User: The target is a mannose-6-phosphate isomerase-like protein of the cupin superfamily.

Target sequence: MVRAGDAIENPVSGERITFVRTSEQTGGALAEMDLELSPAAFLAAEHIHRSQEEKFEVVEGRILLRCAGVETVSGPGESVVVPPGSPHSWAPYGGAGARVRLTFTPGAGIEQFFDDFFRLAREGRMNAKGMPPLTTSARLGLAHDLYLAGPPVPLQRAAFRVLVGVSRLIPGS

Starting minibinder: LMEIIKKIYKKALKILKRKAKKLAKKIMGTENPEDVIAIYKKNGGQHKEESEELIFVHSLVRLLKLFIKFYSP

Structure prediction before any mutation:
């Protein structure tokens, strides 16, 4: 169980998260965390949170954020809100790292997604592109309503359900 | 086993790409499915059934490309 003050890191992507307020603490209203990005940090894939808003508040450094095809460079004191269903990606901007306060509304237990995902990186269960195996990714995506940008979300949901169902019938998948 | 699975994904992708191109040619005389889909979504028009089939087939192409991009070694 993730608790406020817990810190996790992803050695593959160069991300570190410190949880500030959990979904449990806020009665489900939101989850809040600090994201630290090394200068070489990267996001594995442009993605969609289907049922959550994500707010980025830059504390230090700068980030380039792409949301629904629109790029914004944000520095300290600036913020960007990504609506539910909107494809987005980010990167540190300008050759330095960054610190960003992230808020997910509703929280929906998203802190458990980050804890599991970053643990997979530390356990060596993530490829160099920052992705766990396909069936693991399908389970996490369905559990947290999180999908890749590009293909229609209903198709991804169907494909992920098939992958998870098949994986339960085939040992080691 | 991973090489066999990769070959299956690539073969399926090749077949679906060919089908998408055939549909695009039928609808607008182009080999580019993206152009046909963009125009259909904006304006609608003739060939509704073929355009909706093209959208579905092309969505599978995009999905398989992402699976290959992110989950193959």
């Amino acid at each position: 169980m993730v608790r406020a003050g817990d810190a996790i890191e992803n050695p593959v992507s160069g991300e570190r998260i410190t949880f500030v307020r959990t979904s449990e603490q806020t009665g489900g209203a939101l989850a809040e965390m600090d994201l630290e990005l090394s200068p070489a940090a990267f996001l594995a894939a442009e993605h969609i949170h289907r049922s959550q808003e994500e707010k980025f508040e830059v504390v230090e450094g700068r980030i380039l954020l792409r949301c629904a095809g629109v790029e914004t460079v944000s520095g300290p004191g600036e913020s960007v809100v990504v609506p539910p269903g909107s494809p987005h990606s980010w990167a540190p901007y300008g050759g330095a790292g960054a610190r960003v306060r992230l808020t997910f509304t509703p929280g929906a237990g998203i802190e458990q997604f980050f804890d599991d995902f970053f643990r997979l990186a530390r356990e060596g269960r993530m490829n160099a592109k920052g992705m766990p195996p396909l069936t693991t990714s399908a389970r996490l995506g369905l559990a947290h309503d999180l999908y890749l940008a590009g293909p229609p979300v209903p198709l991804q949901r169907a494909a992920f359900r098939v992958l998870v169902g098949v994986s339960r019938l085939i040992p080691g998948s | 086993l991973m090489e066999i699975i990769k070959k299956i994904y690539k073969k399926a992708l090749k077949i679906l790409k060919r089908k998408a191109k055939k549909l695009a040619k039928k609808i607008m005389g182009t080999e580019n499915p993206e152009d046909v889909i963009a125009i259909y979504k904006k304006n609608g028009g003739q060939h509704k059934e073929e355009s909706e089939e093209l959208i579905f087939v092309h969505s599978l192409v995009r999905l398989l490309k992402l699976f290959i991009k992110f989950y193959s070694p």

Reply: All structures and binding outcomes here are predicted rather than measured.

User: What do L63T and F70Y do to the binder in the first trial?

Reply: Predicted binding is reduced, so the starting design remains the template. Its Leu63 rests against target Pro151 and Leu155, and its Phe70 against target Ala45 and Met131. The variant cannot be placed reliably. Small, polar threonine may cover the first patch poorly, but either change could be responsible.

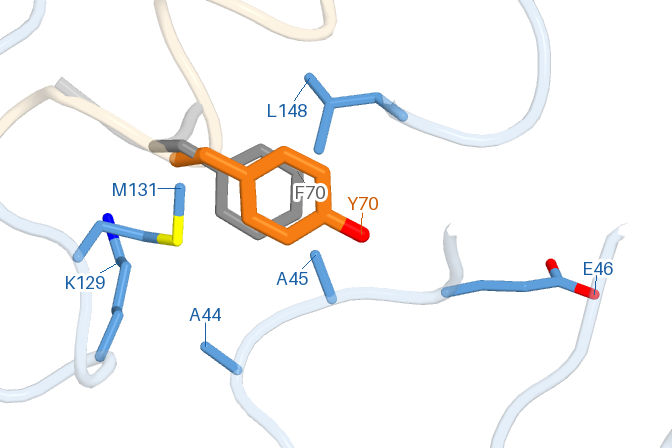
F70Y near target Ala45, Met131 and Leu148, with the old side chain gray, the new one orange and target residues blue. Dashes in these pictures mark polar contacts in a single prediction; a bond that most other predictions lack is treated as absent in the text.

User: What about F67L with Y71I?

Reply: The pair is predicted to be deleterious. Binder Phe67 meets target Leu134, Phe160 and Leu163, while binder Tyr71 lies against target Met131, Pro133 and Leu134 and hydrogen-bonds to Ser137. No dependable binding mode emerges for the variant; isoleucine may lack the reach to replace tyrosine.

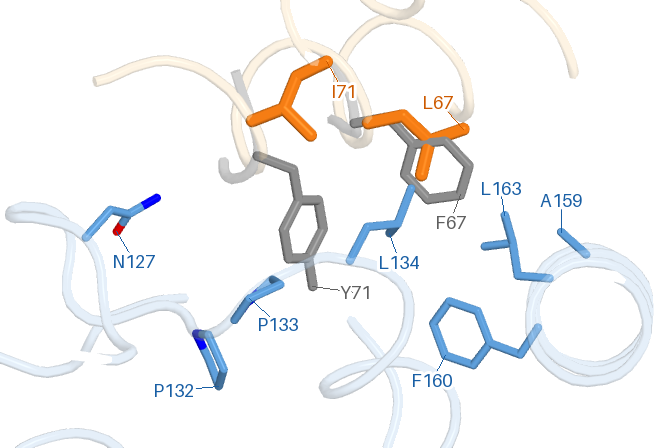
Y71I and F67L overlaid on the template's pose, near target Pro133, Leu134 and Phe160.

User: And F67L with F70L?

Reply: The modelled interface improves, making this the new template. Binder Leu70 keeps target Ala45, Met131 and a backbone hydrogen bond to Asn127, and adds Leu148. Binder Leu67 only grazes target Leu134 and Leu148, giving up the ring's broader packing. The two leucines may fit better together, though their contributions are not separated.

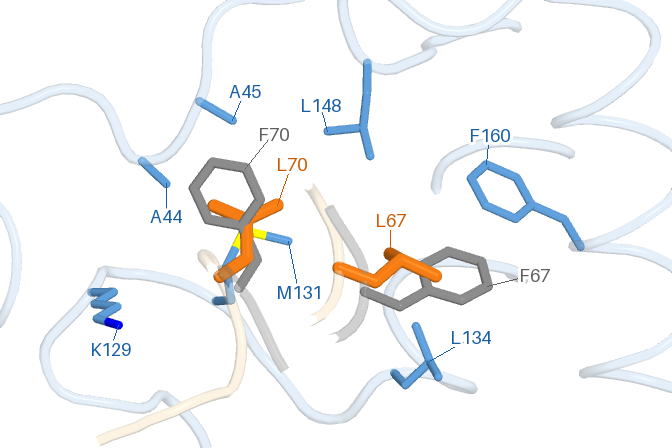
F70L and F67L among target Ala45, Met131, Leu134 and Leu148.

User: How do L60V and Y71V fare?

Reply: Predicted binding is sharply reduced, with no trustworthy placement. In the template, Leu60 covers target Leu155, and Tyr71 hydrogen-bonds to target Ser137 and the Pro132 backbone. Valine is shorter than either and has no hydroxyl, so both packing and polar contacts probably suffer.

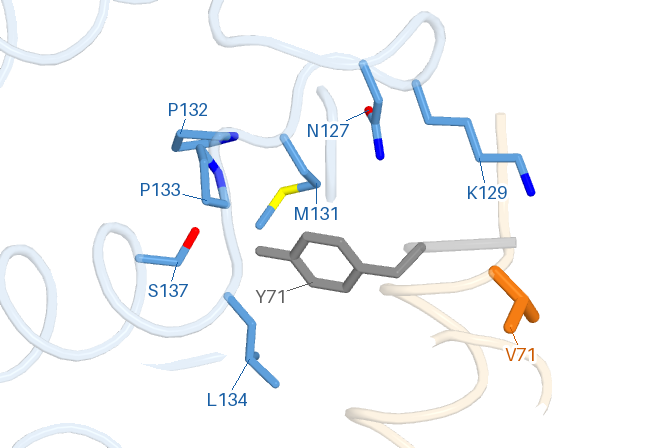
Y71V overlaid on the template's pose, near target Pro132, Leu134 and Ser137.

User: What happens with Y9F and K69Y?

Reply: Predicted binding is improved, and both changes enter the template. Binder Phe9 settles against target Leu134, which Tyr9 only brushes, perhaps because a ring without a hydroxyl better suits that nonpolar neighbor. Binder Tyr69 keeps the backbone hydrogen bond to target Lys129 and adds packing there. Either change could supply the gain.

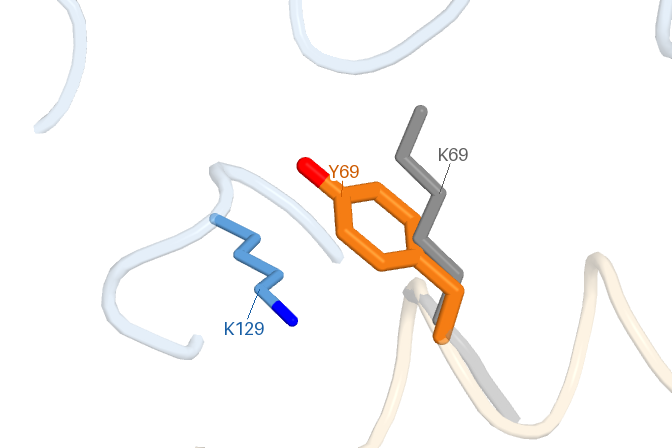
K69Y beside target Lys129.

User: What about K6I and L70F?

Reply: They are predicted to be neutral, so the template stays. Neither Lys6 nor Ile6 in the binder makes steady contact. Binder Phe70 trades target Leu148 for Ala44 while retaining Ala45, Met131 and the Asn127 bond, apparently an even exchange.

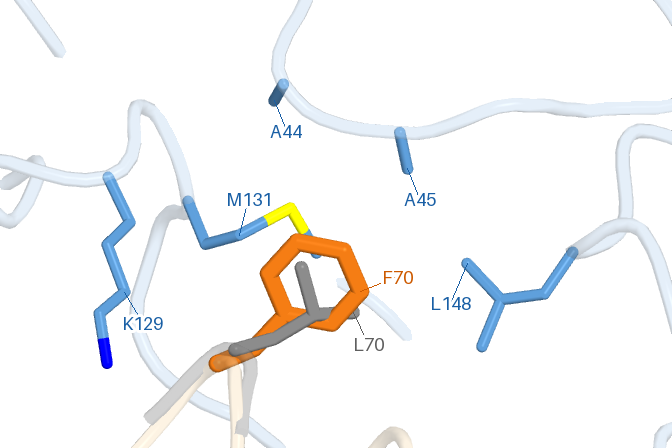
L70F near target Ala44, Ala45, Met131 and Leu148.

User: And E31D with S51A?

Reply: Predicted binding is unchanged, and neither is kept. Binder position 31 lies in a loop and position 51 in helix 3, and neither engages the target consistently before or after.

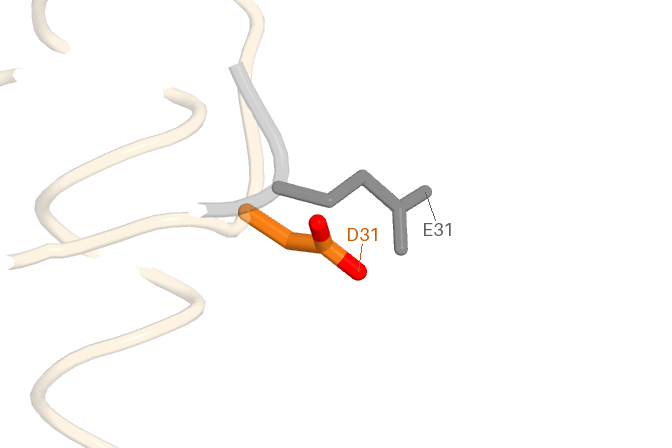
E31D, with no target residue close enough to draw.

User: What do F9E and S59V do?

Reply: The modelled interface deteriorates markedly. Binder Glu9 scarcely reaches target Leu134, and a carboxylate is probably a poor substitute for a ring there. Binder Val59 keeps target Pro152 and adds Leu155, but the binder shifts: its Leu1 leaves target Ile170, and its Arg62 loses both packing and a hydrogen bond at target Gly150. Either change might drive that movement.

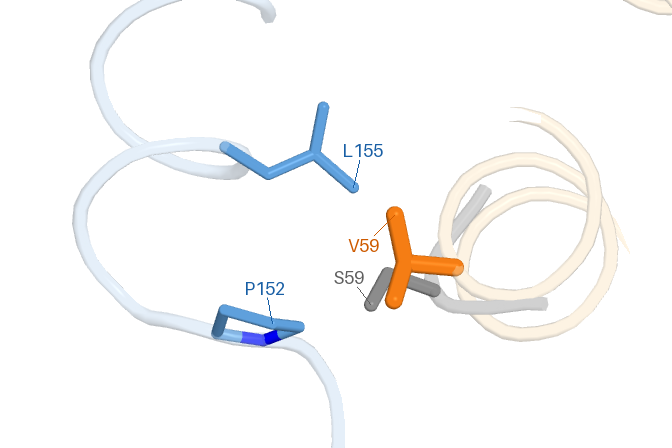
S59V beside target Pro152 and Leu155.

User: How about L67N with L70F?

Reply: This pair is predicted to be strongly deleterious, leaving no reliable complex. Since L70F is tolerated alongside K6I, suspicion falls on binder Asn67. Although the template's Leu67 only skims target Leu134 and Leu148, a polar amide may be costly in such greasy surroundings.

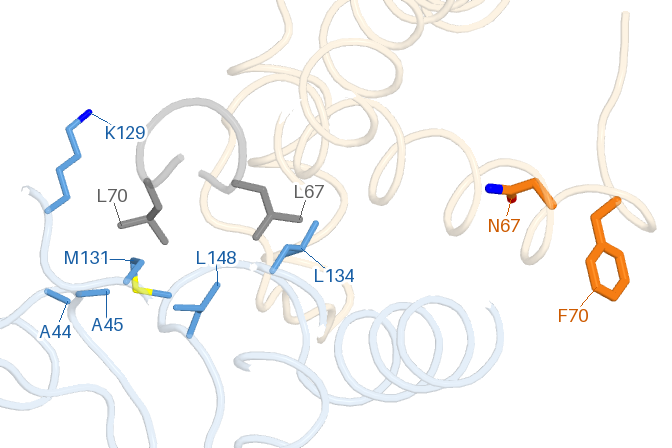
L70F and L67N overlaid on the template's pose, near target Met131, Leu134 and Leu148.

User: What comes of R62K and Y69K?

Reply: The modelled interface holds level, and the template stands. Binder Arg62 hydrogen-bonds to the backbone of target Gly150, whereas Lys62 only brushes Gly150 and Pro151. Binder Lys69 loses the packing against target Lys129 but retains the backbone bond. The lost contacts seem dispensable here.

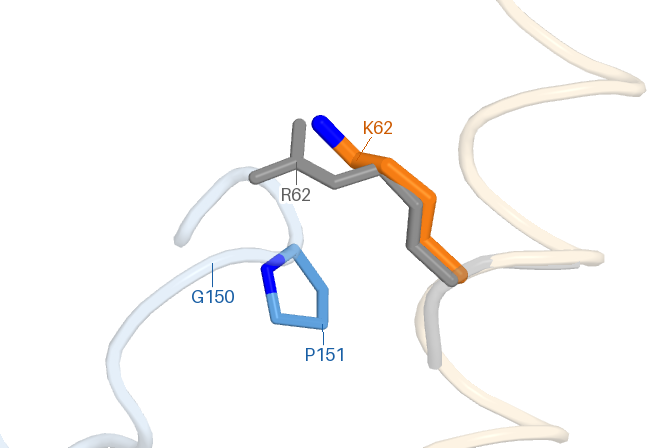
R62K beside target Gly150 and Pro151.

User: And M2I with Y71V?

Reply: Predicted binding is greatly reduced, and the variant's placement is uncertain. The template's Met2 touches target Leu134, while its Tyr71 spans target Met131 through Leu134. Both trials containing Val71 fare badly, suggesting that this short, branched side chain cannot fill the site, although neither isolates it.

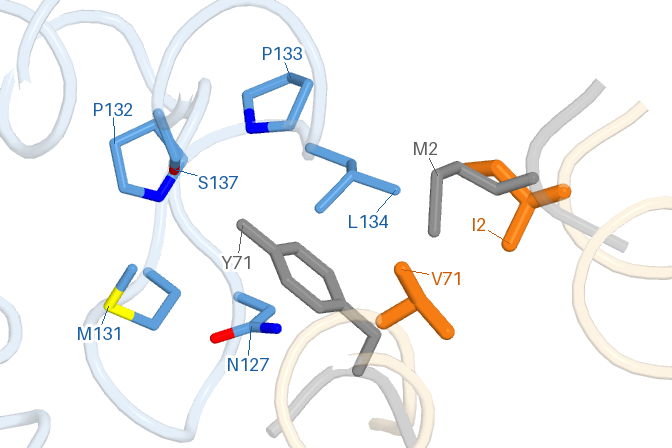
Y71V and M2I near target Met131, Pro133, Leu134 and Ser137.

User: What about M2Q with K6I?

Reply: The pair is predicted to be beneficial and joins the template. Binder Gln2 preserves methionine's packing against target Leu134 and adds a hydrogen bond to its backbone, while binder Ile6 now grazes that residue. Binder Ile5 gains target Leu134 and Leu163, though binder Tyr71 loses its bond to target Pro132. Helix 1 may be better seated, but the credit belongs to the pair.

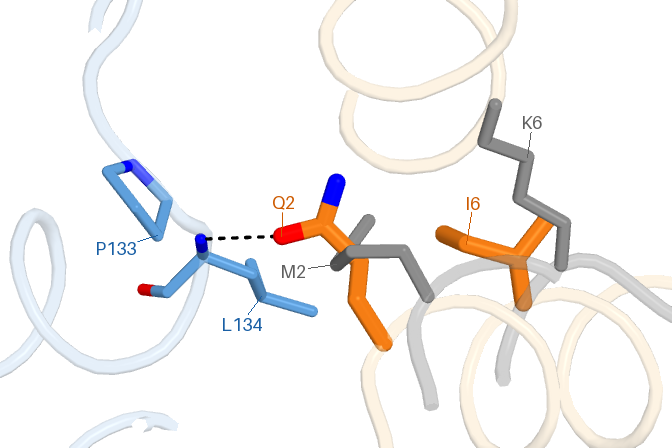
M2Q and K6I near target Pro133 and Leu134.

User: How do E31D and L70F fare together?

Reply: Predicted binding is unchanged, so neither carries forward. Binder Asp31, like Glu31, makes no lasting contact, and binder Phe70 again swaps target Leu148 for Ala44. Binder Ser72 loses its backbone hydrogen bond to target Lys129 without evident cost.

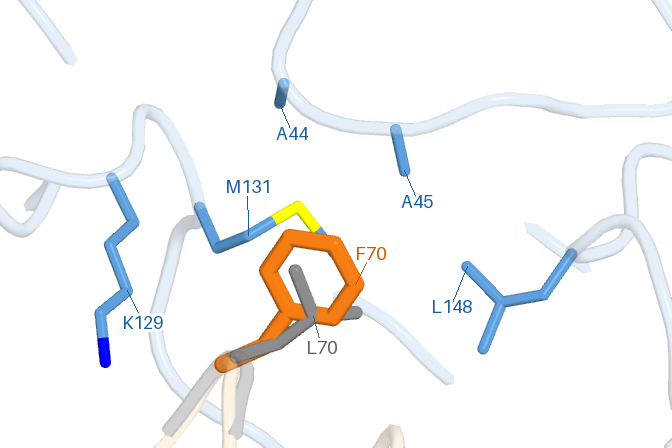
L70F among target Ala44, Lys129, Met131 and Leu148.

User: And L70F with S72G?

Reply: This trial is predicted to be neutral, leaving the template in place. In the binder's tail, Gly72 drops serine's backbone bond to target Lys129. Binder Phe70 exchanges target Leu148 for Ala44 and Lys129, and binder Tyr71 gains packing against target Ser137, which may compensate.

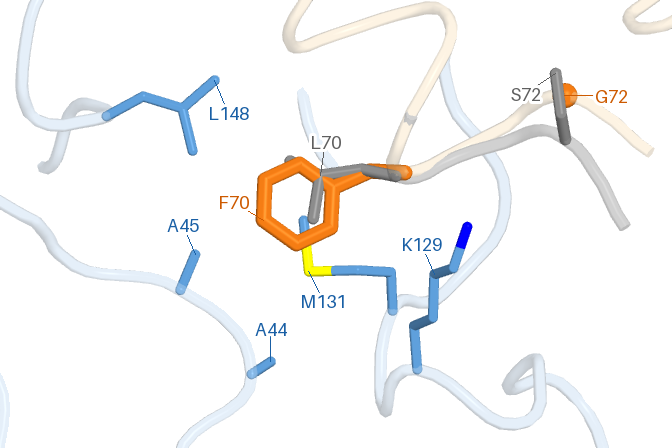
L70F and S72G near target Ala44, Lys129 and Met131.

User: What do R62K and Y69I do?

Reply: Predicted binding stays about the same, and neither is adopted. Binder Lys62 again lacks the bond to target Gly150. Binder Ile69 loses the ring's contact with target Lys129 but keeps the main-chain hydrogen bond, which needs no particular side chain.

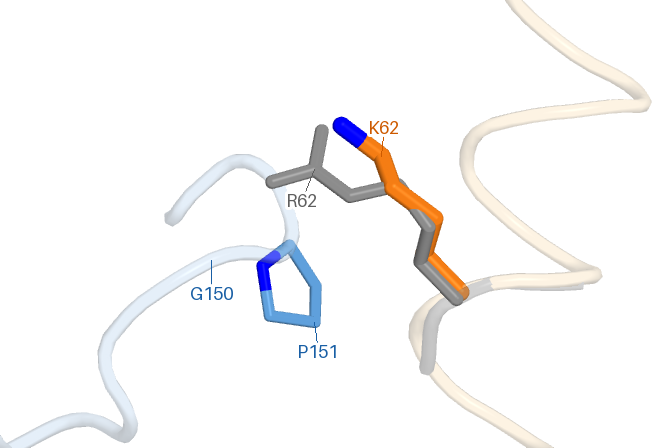
R62K next to target Gly150 and Pro151.

User: How about Y69D with Y71M?

Reply: The modelled interface is no better or worse, so the template remains. Binder Met71 loses the hydrogen bond to target Ser137 but still covers Met131, Pro133 and Leu134, suggesting that nonpolar reach matters more than the hydroxyl. Binder Asp69 retains only the backbone bond to target Lys129. Target Leu134 gains packing from binder Leu67 and loses it from Gln2.

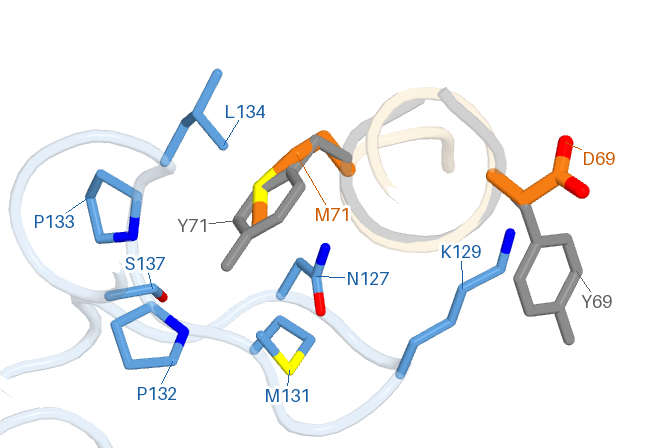
Y71M and Y69D near target Lys129, Met131, Leu134 and Ser137.

User: What happens with A20S and L70Y?

Reply: They are predicted to be neutral and are not kept. Binder position 20, in helix 1, has no stable contact either way. Binder Tyr70 gives up target Leu148, reaches Ala44 and Lys129, and hydrogen-bonds to the Ala44 backbone. Binder Tyr71 adds packing at target Ser137, while binder Ser72 loses its Lys129 bond, so gains and losses may cancel.

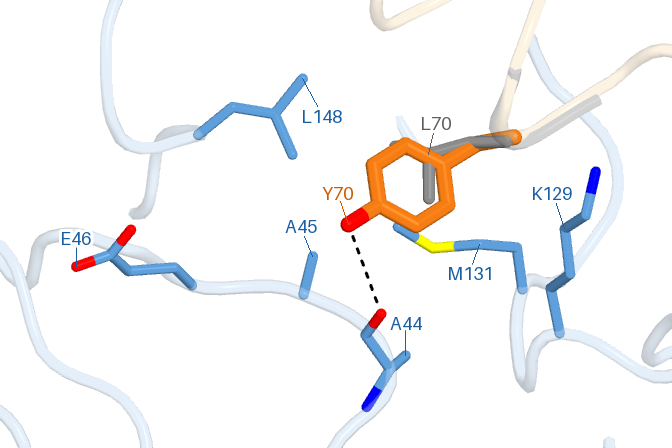
L70Y near target Ala44, Ala45, Lys129 and Met131.

User: And S59I with S72A?

Reply: Predicted binding is reduced. Binder Ile59 still meets target Pro152, but binder Ala72 loses the backbone bond to target Lys129, and binder Arg62 leaves target Gly150. Binder Tyr71 gains packing at target Ser137. Similar losses are tolerated separately, so the contacts explain this only partly. Both Val59 and Ile59 accompany Arg62's departure, hinting that branching at 59 disturbs the helix's fit.

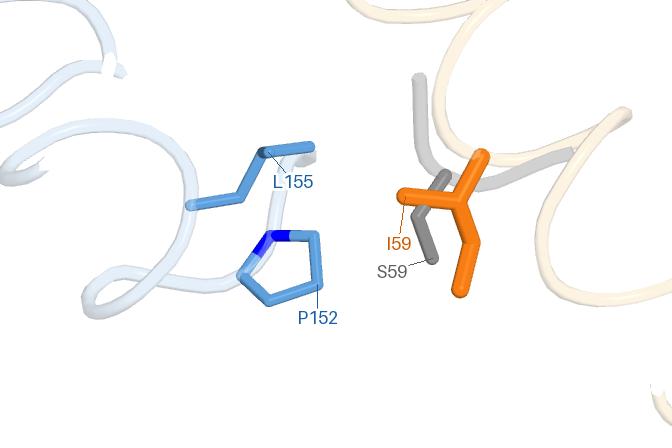
S59I beside target Pro152 and Leu155.

User: Which design is best overall?

Reply: It is the template carrying M2Q, K6I, Y9F, F67L, K69Y and F70L. Its predicted binding is greatly improved over the start, and its interface is modelled with confidence.

Final sequence: LQEIIIKIFKKALKILKRKAKKLAKKIMGTENPEDVIAIYKKNGGQHKEESEELIFVHSLVRLLKLLIYLYSP

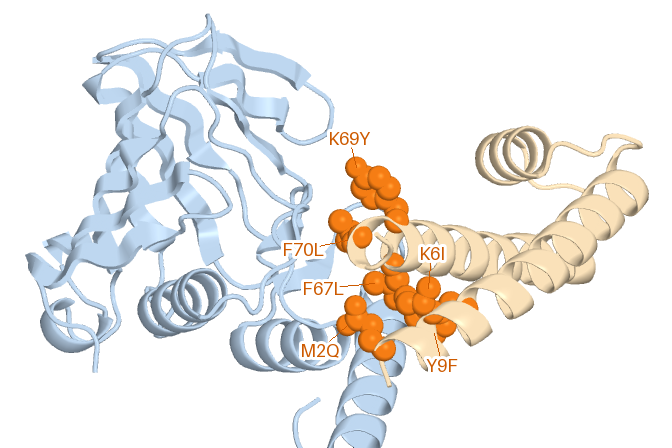
The final complex, with the target pale blue, the binder pale orange and side chains that differ from the start as orange spheres.

User: What does this target want from a binder?

Reply: The predictions favor a largely nonpolar face on helix 3. Binder Leu60, Leu63 and Leu66 cover the patch formed by target Leu148, Pro151 and Leu155. Binder position 70 takes leucine, phenylalanine or tyrosine against target Ala45 and Met131, and position 71 needs reach, from tyrosine or methionine, across target Met131, Pro133 and Leu134. From helix 1, the favored design surrounds target Leu134 with nonpolar Ile5 and Phe9 and hydrogen-bonding Gln2.

Binder position 69 bonds to target Lys129 through its backbone and accepts varied side chains, while position 62 accepts arginine or lysine. Though the evidence comes from paired changes, the predictions favor keeping a small serine at binder position 59 and leucine at 67. They disfavor valine or isoleucine at 59 and 71, a polar amide at 67, a negative charge at 9, and shorter replacements for Leu60 and Leu63.